The target is a polymerase nucleotidyl transferase domain-containing protein from Bacteroidales, possibly one domain of it, and the binder is an 83-residue minibinder.

Target sequence: MKQQIINKLRGFFSLQPIEKAWVFGSCSRGEETKDSDIDILVRFDSHARITLFKYAGMVEALSQLLHRKVDLVEEGQLKDFAVSSVDRDKILVYEREA

Starting binder sequence: MISREEFRRLYELVESRSDPASIAEAAAIAREGGVSPESFYRLLARELEDRLRRAELSPRERRRKQRLAVLLVRFYLAERRRQ

The predicted pose of the binder on its target:
Amino acid sequence: MKQQIINKLRGFFSLQPIEKAWVFGSCSRGEETKDSDIDILVRFDSHARITLFKYAGMVEALSQLLHRKVDLVEEGQLKDFAVSSVDRDKILVYEREA
Amino acid sequence: MISREEFRRLYELVESRSDPASIAEAAAIAREGGVSPESFYRLLARELEDRLRRAELSPRERRRKQRLAVLLVRFYLAERRRQ
């Protein structure tokens, strides 16, 4: 995964009520193409009030920022059969400092 | 102004189809009933959120509804650009 994309993600997430964010899927394995979706796993701040409209707005903003389709998945919403592979492949790209 | 029953029917059309055509069709009907497209997309998103809170959905169903929300936001933002 390109460092430029990671830097953009960190800058974006620093402005959001997000505690941690990871990249998984093809991008985390170095298998992405220019057309690959960017799969992101997030943990929101425990006190954050994330409306569906705000969630959707973040997805759209990220897609525009990265010029790629972004799939934003909240921790705990992964399909059961995908959990172990995501845990193995995920790469931490953002963590809010205490 | 559209009735609660009319709104429910439009919501269900959009949720079941979850495609741009159904959203545009529902918005046109709502507009004829005196609800601007901008307001209508916000109302749809609110209804979707309320249903997500009341239901114990599988992760797959929740993600499907989240994707519909992204589509609704896209329509909303496009409508704001027109103004």
């Amino acid at each position: 995964m390109k460092q430029q994309i990671i830097n953009k993600l960190r800058g974006f997430f620093s402005l959001q009520p997000i505690e941690k964010a990871w990249v998984f899927g093809s991008c985390s394995r170095g298998e992405e193409t220019k057309d690959s979706d960017i799969d992101i796993l997030v943990r929101f701040d425990s006190h954050a009030r994330i409306t569906l409209f705000k969630y959707a707005g973040m997805v759209e903003a990220l897609s525009q920022l990265l010029h790629r389709k972004v799939d934003l998945v909240e921790e705990g919403q992964l399909k059961d059969f995908a959990v172990s592979s995501v845990d193995r492949d995920k790469i931490l790209v953002y963590e809010r400092e205490a | 102004m559209i009735s609660r029953e009319e709104f429910r029917r439009l919501y269900e059309l959009v949720e079941s189809r979850s495609d741009p055509a159904s959203i545009a069709e529902a918005a046109a009907i709502a507009r004829e009933g005196g609800v601007s497209p901008e307001s209508f997309y916000r109302l749809l998103a609110r209804e979707l959120e309320d249903r997500l809170r009341r239901a114990e959905l599988s992760p797959r169903e929740r993600r499907r509804k989240q994707r519909l929300a992204v589509l609704l936001v896209r329509f909303y933002l496009a409508e704001r650009r027109r103004q």

The site spans a helical face of the target from Leu52 to Glu60, a strand from Val70 to Glu74, nearby loops, and Phe81 and Ala82. All structures and binding effects described here are computed, not measured. The starting design has no reliably modelled placement on the target.

Round 1 combines Ala45Tyr and Glu49Trp in the binder's third helix with Ala69Trp in its fourth, and the variant is predicted to be detrimental to binding. Neither it nor the starting design docks convincingly, so contacts cannot explain the loss. The three aromatics are discarded.

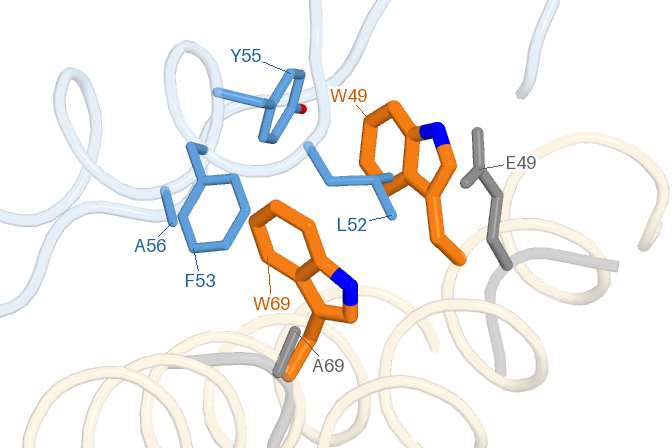
Glu49Trp and Ala69Trp near target Leu52, Phe53, Tyr55 and Ala56, with the old binder laid onto the new pose, old side chains in gray, new ones in orange and target residues in blue. Dashes in these pictures mark polar contacts in a single prediction; the text follows the consensus of the predictions, so the two can differ.

In round 2, the binder bearing the loop mutation Arg54Ser is predicted to perform like the starting design. The serine makes no consistent contact with the target, which may be why shortening this side chain and removing its charge matters little. Arg54 stays.

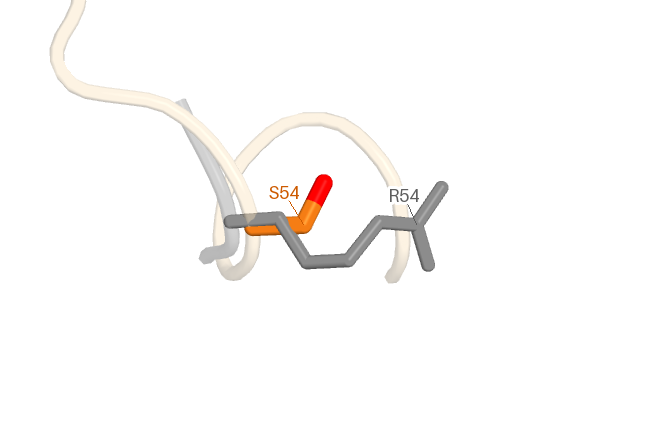
Arg54Ser, with no target residue close enough to be drawn.

Round 3 tests Tyr76Phe in the fourth helix, and one would expect this variant to bind about as tightly as the starting design. The mutation removes only a hydroxyl, and the binder's placement remains uncertain. Tyr76 is retained.

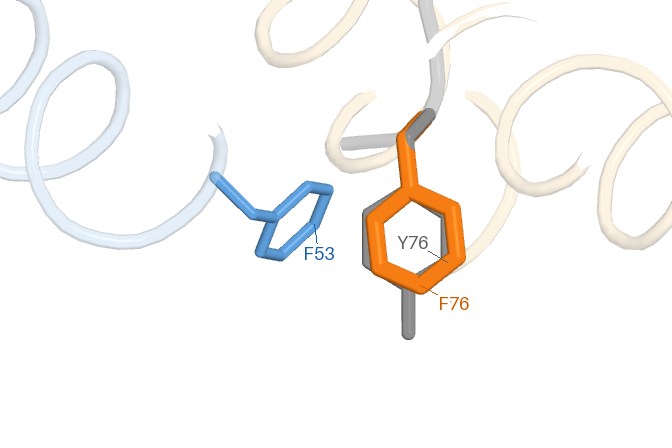
Tyr76Phe beside target Phe53.

Once Glu49Met is introduced in round 4, the design becomes a tighter binder in the prediction. Where the glutamate had no dependable placement, Met49 rests against target Ile50, Thr51 and Leu52. A flexible, nonpolar side chain probably suits this largely hydrophobic patch better than a carboxylate, which is costly to strip of water. This becomes the best design so far.

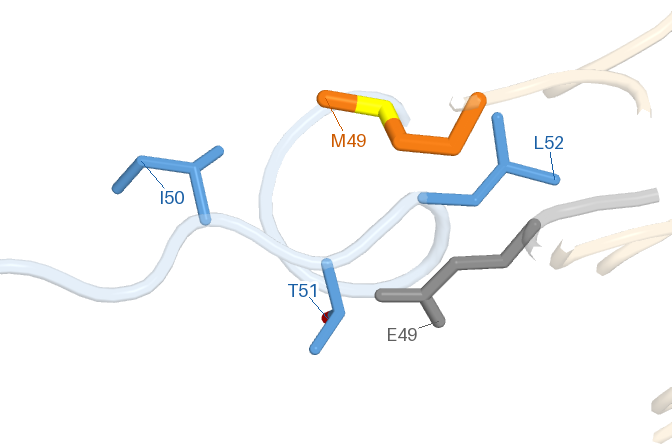
Glu49Met with target Ile50, Thr51 and Leu52.

Round 5 places Val73Ile in the fourth helix, and the target is predicted to find this a far looser partner than the Glu49Met design. Val73 lay against target Phe53, but with isoleucine the binder no longer settles into a credible pose. The contacts do not show why one extra carbon costs so much. Val73 stays.

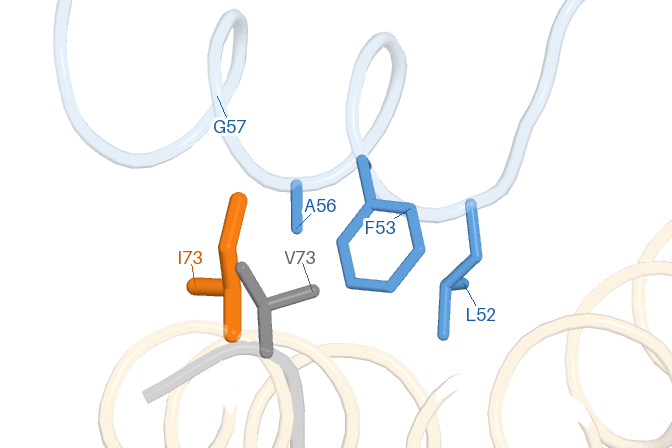
Val73Ile with target Leu52, Phe53, Ala56 and Gly57.

Round 6 combines Leu48Ala and Leu52Met in the third helix with Ala55Gly in the following loop, and the set is computed to be highly beneficial. Binder residue 48 gives up its contact with target Leu52. Binder Met52 lies against target Tyr55 and Gln77, where leucine touched Tyr55 and made a backbone hydrogen bond to Gln77. Gly55 grazes target Gly76 as well as Gln77.

Elsewhere, binder Arg53 hydrogen-bonds to the backbone of target Ile50, binder Leu57 pairs backbones with target Lys79, and binder Pro59 meets target Ala82. Binder Met49 leaves target Ile50 and Thr51, and binder Gln66 loses a hydrogen bond to target Tyr55. The loop may now fit the target more closely, but no single mutation can be credited. All three are carried forward.

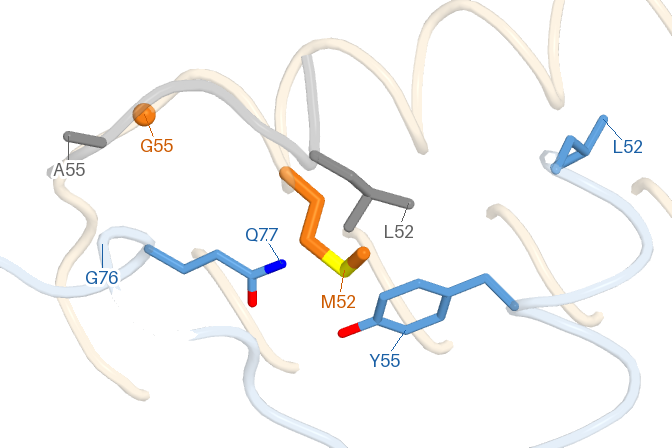
Leu52Met and Ala55Gly with target Leu52, Tyr55, Gly76 and Gln77.

In round 7, the binder bearing Arg62His in the fourth helix is predicted to outperform the best design so far. Arginine formed a salt bridge with target Asp71, bonded to the Leu72 backbone and lay against Val73, Gln77 and Leu78. Histidine hydrogen-bonds to Asp71 and Gln77 and still contacts Val73 and Gln77. Binder Gln66 regains its bond to target Tyr55 while losing one to Asp71, and the salt bridges of binder Arg53 and Arg63 disappear. A compact polar ring may fit here well enough to outweigh the lost charge pairs. His62 is adopted.

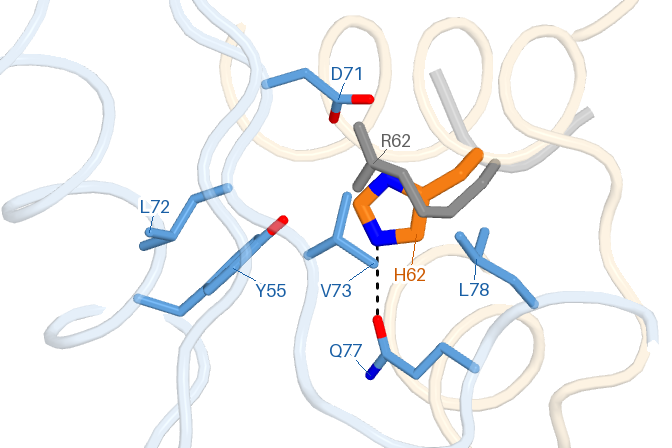
Arg62His with target Tyr55, Asp71, Leu72, Val73, Gln77 and Leu78.

Round 8 tests Gln66Leu, one helical turn further along, and one would expect this variant to bind much more weakly than the Arg62His design. Glutamine hydrogen-bonded to target Tyr55 and to the backbone of Val70 and Leu72. Leucine keeps the contacts with Tyr55, Val59 and Asp71 and touches Leu72, but its side chain cannot form those bonds. It probably covers polar groups on the target strand without satisfying them. Gln66 stays.

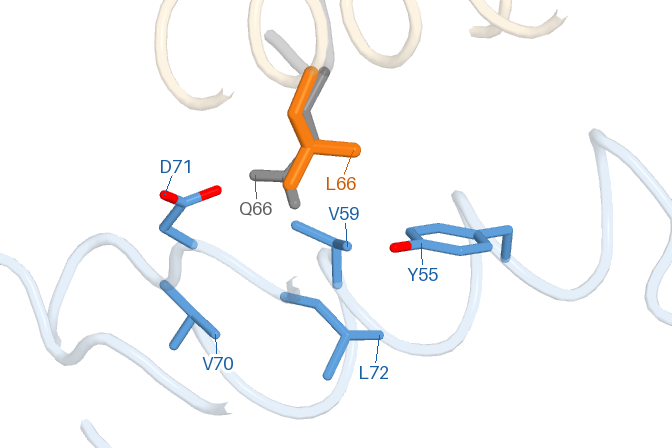
Gln66Leu with target Tyr55, Val59, Val70, Asp71 and Leu72.

Once Val73Ile is introduced in round 9, this time into the Arg62His design, the binder becomes weaker in the prediction. Both side chains contact target Leu52, Phe53 and Ala56, so the added carbon reaches no new partner. The contacts leave the loss unexplained, though its direction agrees with round 5. The mutation is dropped.

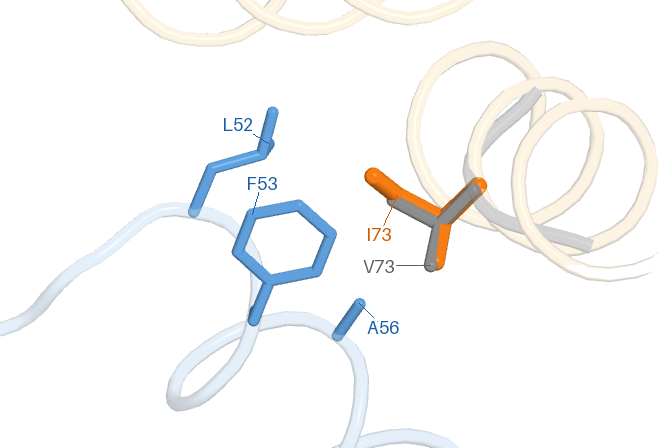
Val73Ile with target Leu52, Phe53 and Ala56.

With Ser58Asp engineered into the binder's loop in round 10, the target is predicted to find it a looser partner. Serine and aspartate both only brush target Leu78, Lys79 and Phe81, and no salt bridge forms with the lysine. An unpaired charge beside two hydrophobic residues may be unfavorable, although such light contacts are weak evidence. Ser58 is kept.

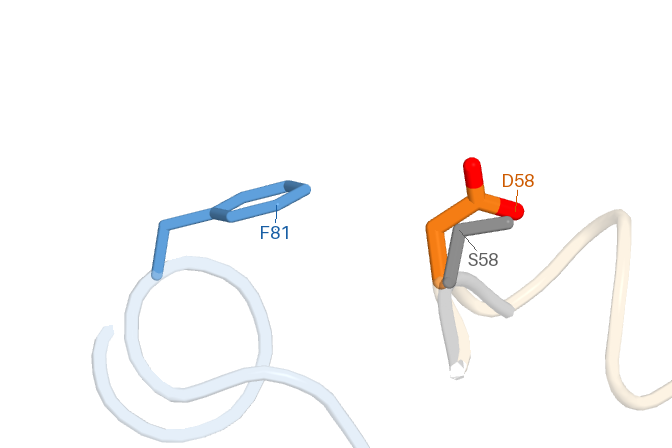
Ser58Asp near target Phe81.

Round 11 combines Met49Lys, Ser58Trp and Gln66Val, and the set is computed to be severely detrimental. No trustworthy pose remains. The mutations put a charge where methionine met target Thr51, Leu52 and Tyr55, add bulk to the loop, and remove the glutamine's hydrogen-bonding amide. The last of these echoes round 8, but the effects cannot be separated. None is kept.

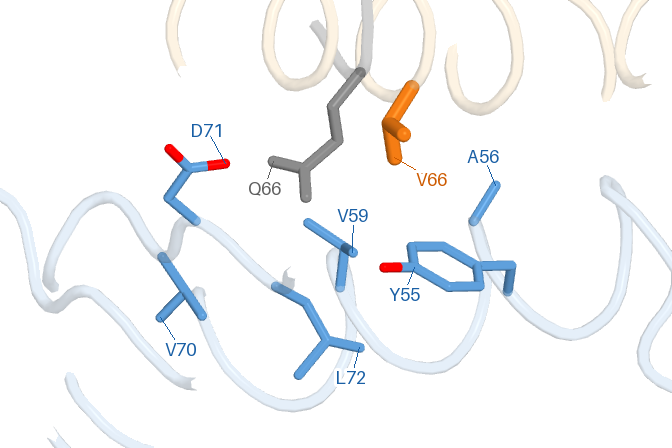
Gln66Val with target Tyr55, Ala56, Val59, Val70, Asp71 and Leu72.

In round 12, the binder bearing Arg67Ala in the fourth helix is predicted to underperform the best design so far. Arginine formed a salt bridge with target Asp37 while lying near the like-charged Lys69, whereas alanine has no lasting contact. Binder Gln66 also trades its bond to target Tyr55 for one to Asp71. The salt bridge appears to be worth more than the nearby repulsion costs, and Arg67 stays.

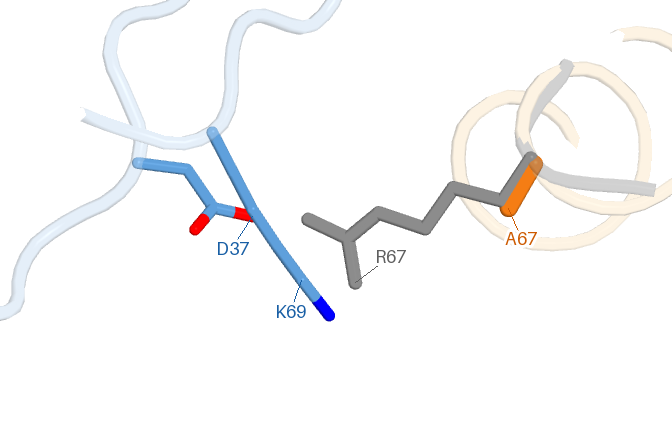
Arg67Ala with target Asp37 and Lys69.

Round 13 tests Arg53Tyr in the third helix, and one would expect this variant to bind far more weakly than the best design so far. Arginine donated a hydrogen bond to the backbone of target Ile50. Tyrosine instead bonds to Glu74 and leans on Glu74 and Gln77, while binder Glu56 loses its backbone pairing with target Gln77. The rigid ring may disturb the adjoining loop, and a new salt bridge from binder Glu61 to target Lys79 does not make up the difference. Arg53 is retained.

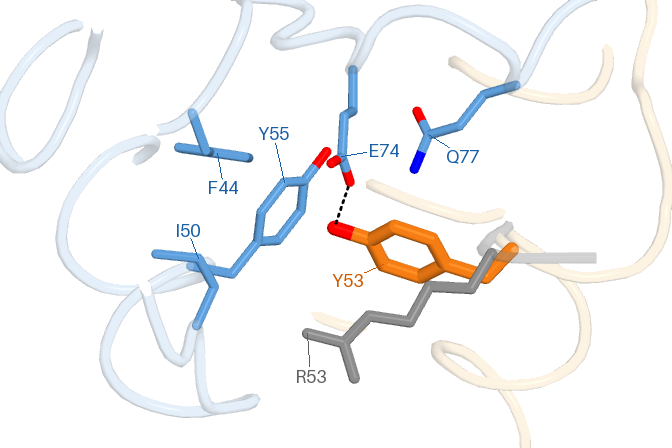
Arg53Tyr with target Phe44, Ile50, Tyr55, Glu74 and Gln77.

Once Tyr11Phe, Met52Leu and Tyr76Phe are introduced together in round 14, the binder is predicted to be neither tighter nor weaker. Binder residue 11, in the first helix, stays clear of the target, residue 52 still contacts target Tyr55, and residue 76 still contacts target Phe53. These conservative exchanges seem to preserve the packing that matters, although opposing effects could cancel. The Arg62His design remains the best so far.

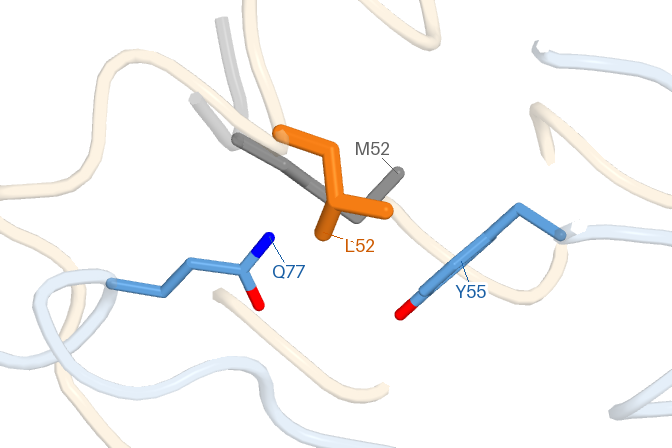
Met52Leu with target Tyr55 and Gln77.

Round 15 brings in Ala45Phe, His62Glu and Val73Met, and the target is predicted to find this a much looser partner. The model no longer places the binder with confidence. Ala45 had touched target Leu52, Val73 had contacted the target helix, and His62 had bonded to target Asp71 and Gln77. Glutamate could repel Asp71, but either larger nonpolar residue could also be responsible. All three are discarded.

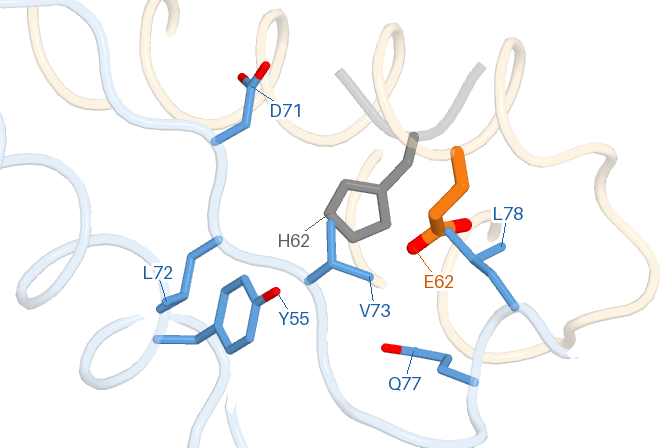
His62Glu with target Tyr55, Asp71, Leu72, Val73, Gln77 and Leu78.

Round 16 tests Gln66Phe, which is computed to be strongly detrimental. The binder loses its defined pose, and with it the glutamine's bonds to target Tyr55, Val70 and Leu72. Like leucine and valine, phenylalanine has no polar side-chain group to offer, which suggests that hydrophobic contact cannot stand in for hydrogen bonding here. Gln66 stays.

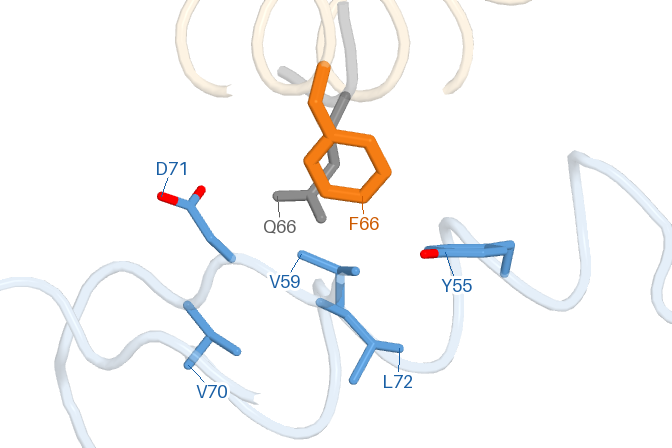
Gln66Phe with target Tyr55, Val59, Val70, Asp71 and Leu72.

In round 17, the binder bearing Val73Tyr is predicted to outperform the best design so far. Tyrosine gives up target Leu52, keeps Phe53 and Ala56, and reaches Gly57. Because glycine has no side chain, it plausibly leaves a shallow surface that a flat ring can cover and that valine and isoleucine do not reach. Binder Ala45 also gains target Phe53, and binder Ala48 gains target Leu52, while binder Met49 leaves target Thr51 and Tyr55. Tyr73 is adopted.

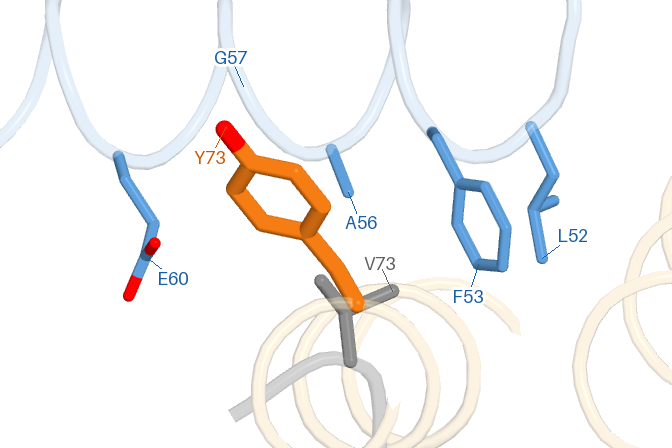
Val73Tyr with target Leu52, Phe53, Ala56, Gly57 and Glu60.

The round 17 design is the best overall. It carries Leu48Ala, Glu49Met, Leu52Met, Ala55Gly, Arg62His and Val73Tyr, has a confidently modelled interface, and is predicted to bind far better than the starting design.

Final binder sequence: MISREEFRRLYELVESRSDPASIAEAAAIAREGGVSPESFYRLLAREAMDRMRRGELSPREHRRKQRLAVLLYRFYLAERRRQ

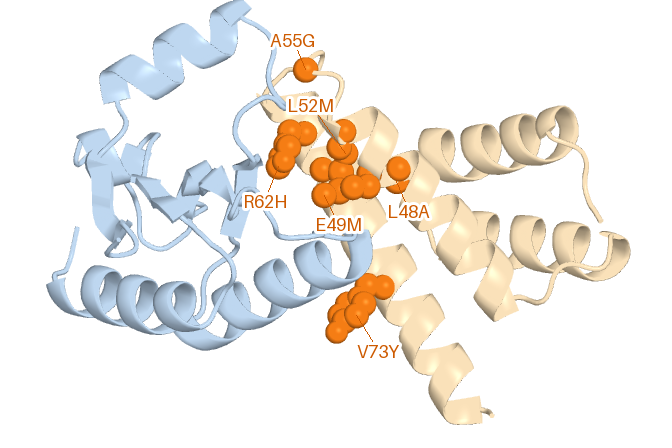
The whole final complex, with the target in pale blue, the binder in pale orange and the side chains that differ from the start as orange spheres.

The predictions favor a binder that covers the target's hydrophobic patch around Leu52, Phe53 and Tyr55. This means methionine at binder position 49, methionine or probably leucine at 52, tyrosine at 73, and tyrosine or phenylalanine at 76, with alanines at 45, 48 and 69 completing the modelled surface. Along the target strand they favor hydrogen bonding, from binder Gln66 to target Tyr55 and the Val70 and Leu72 backbone, and from binder His62 to target Asp71 and Gln77. Binder Gly55 and Leu57 pair their backbones with the target's Gly76 to Lys79 loop. Arginine is preferred at binder positions 53 and 67, and the final model shows salt bridges from binder Arg53 to target Glu74 and from binder Arg74 to target Glu60.

The predictions most clearly disfavor nonpolar residues at binder position 66 and tyrosine at 53. They also argue against isoleucine at 73, aspartate at 58 and alanine at 67, and against glutamate in place of methionine at 49.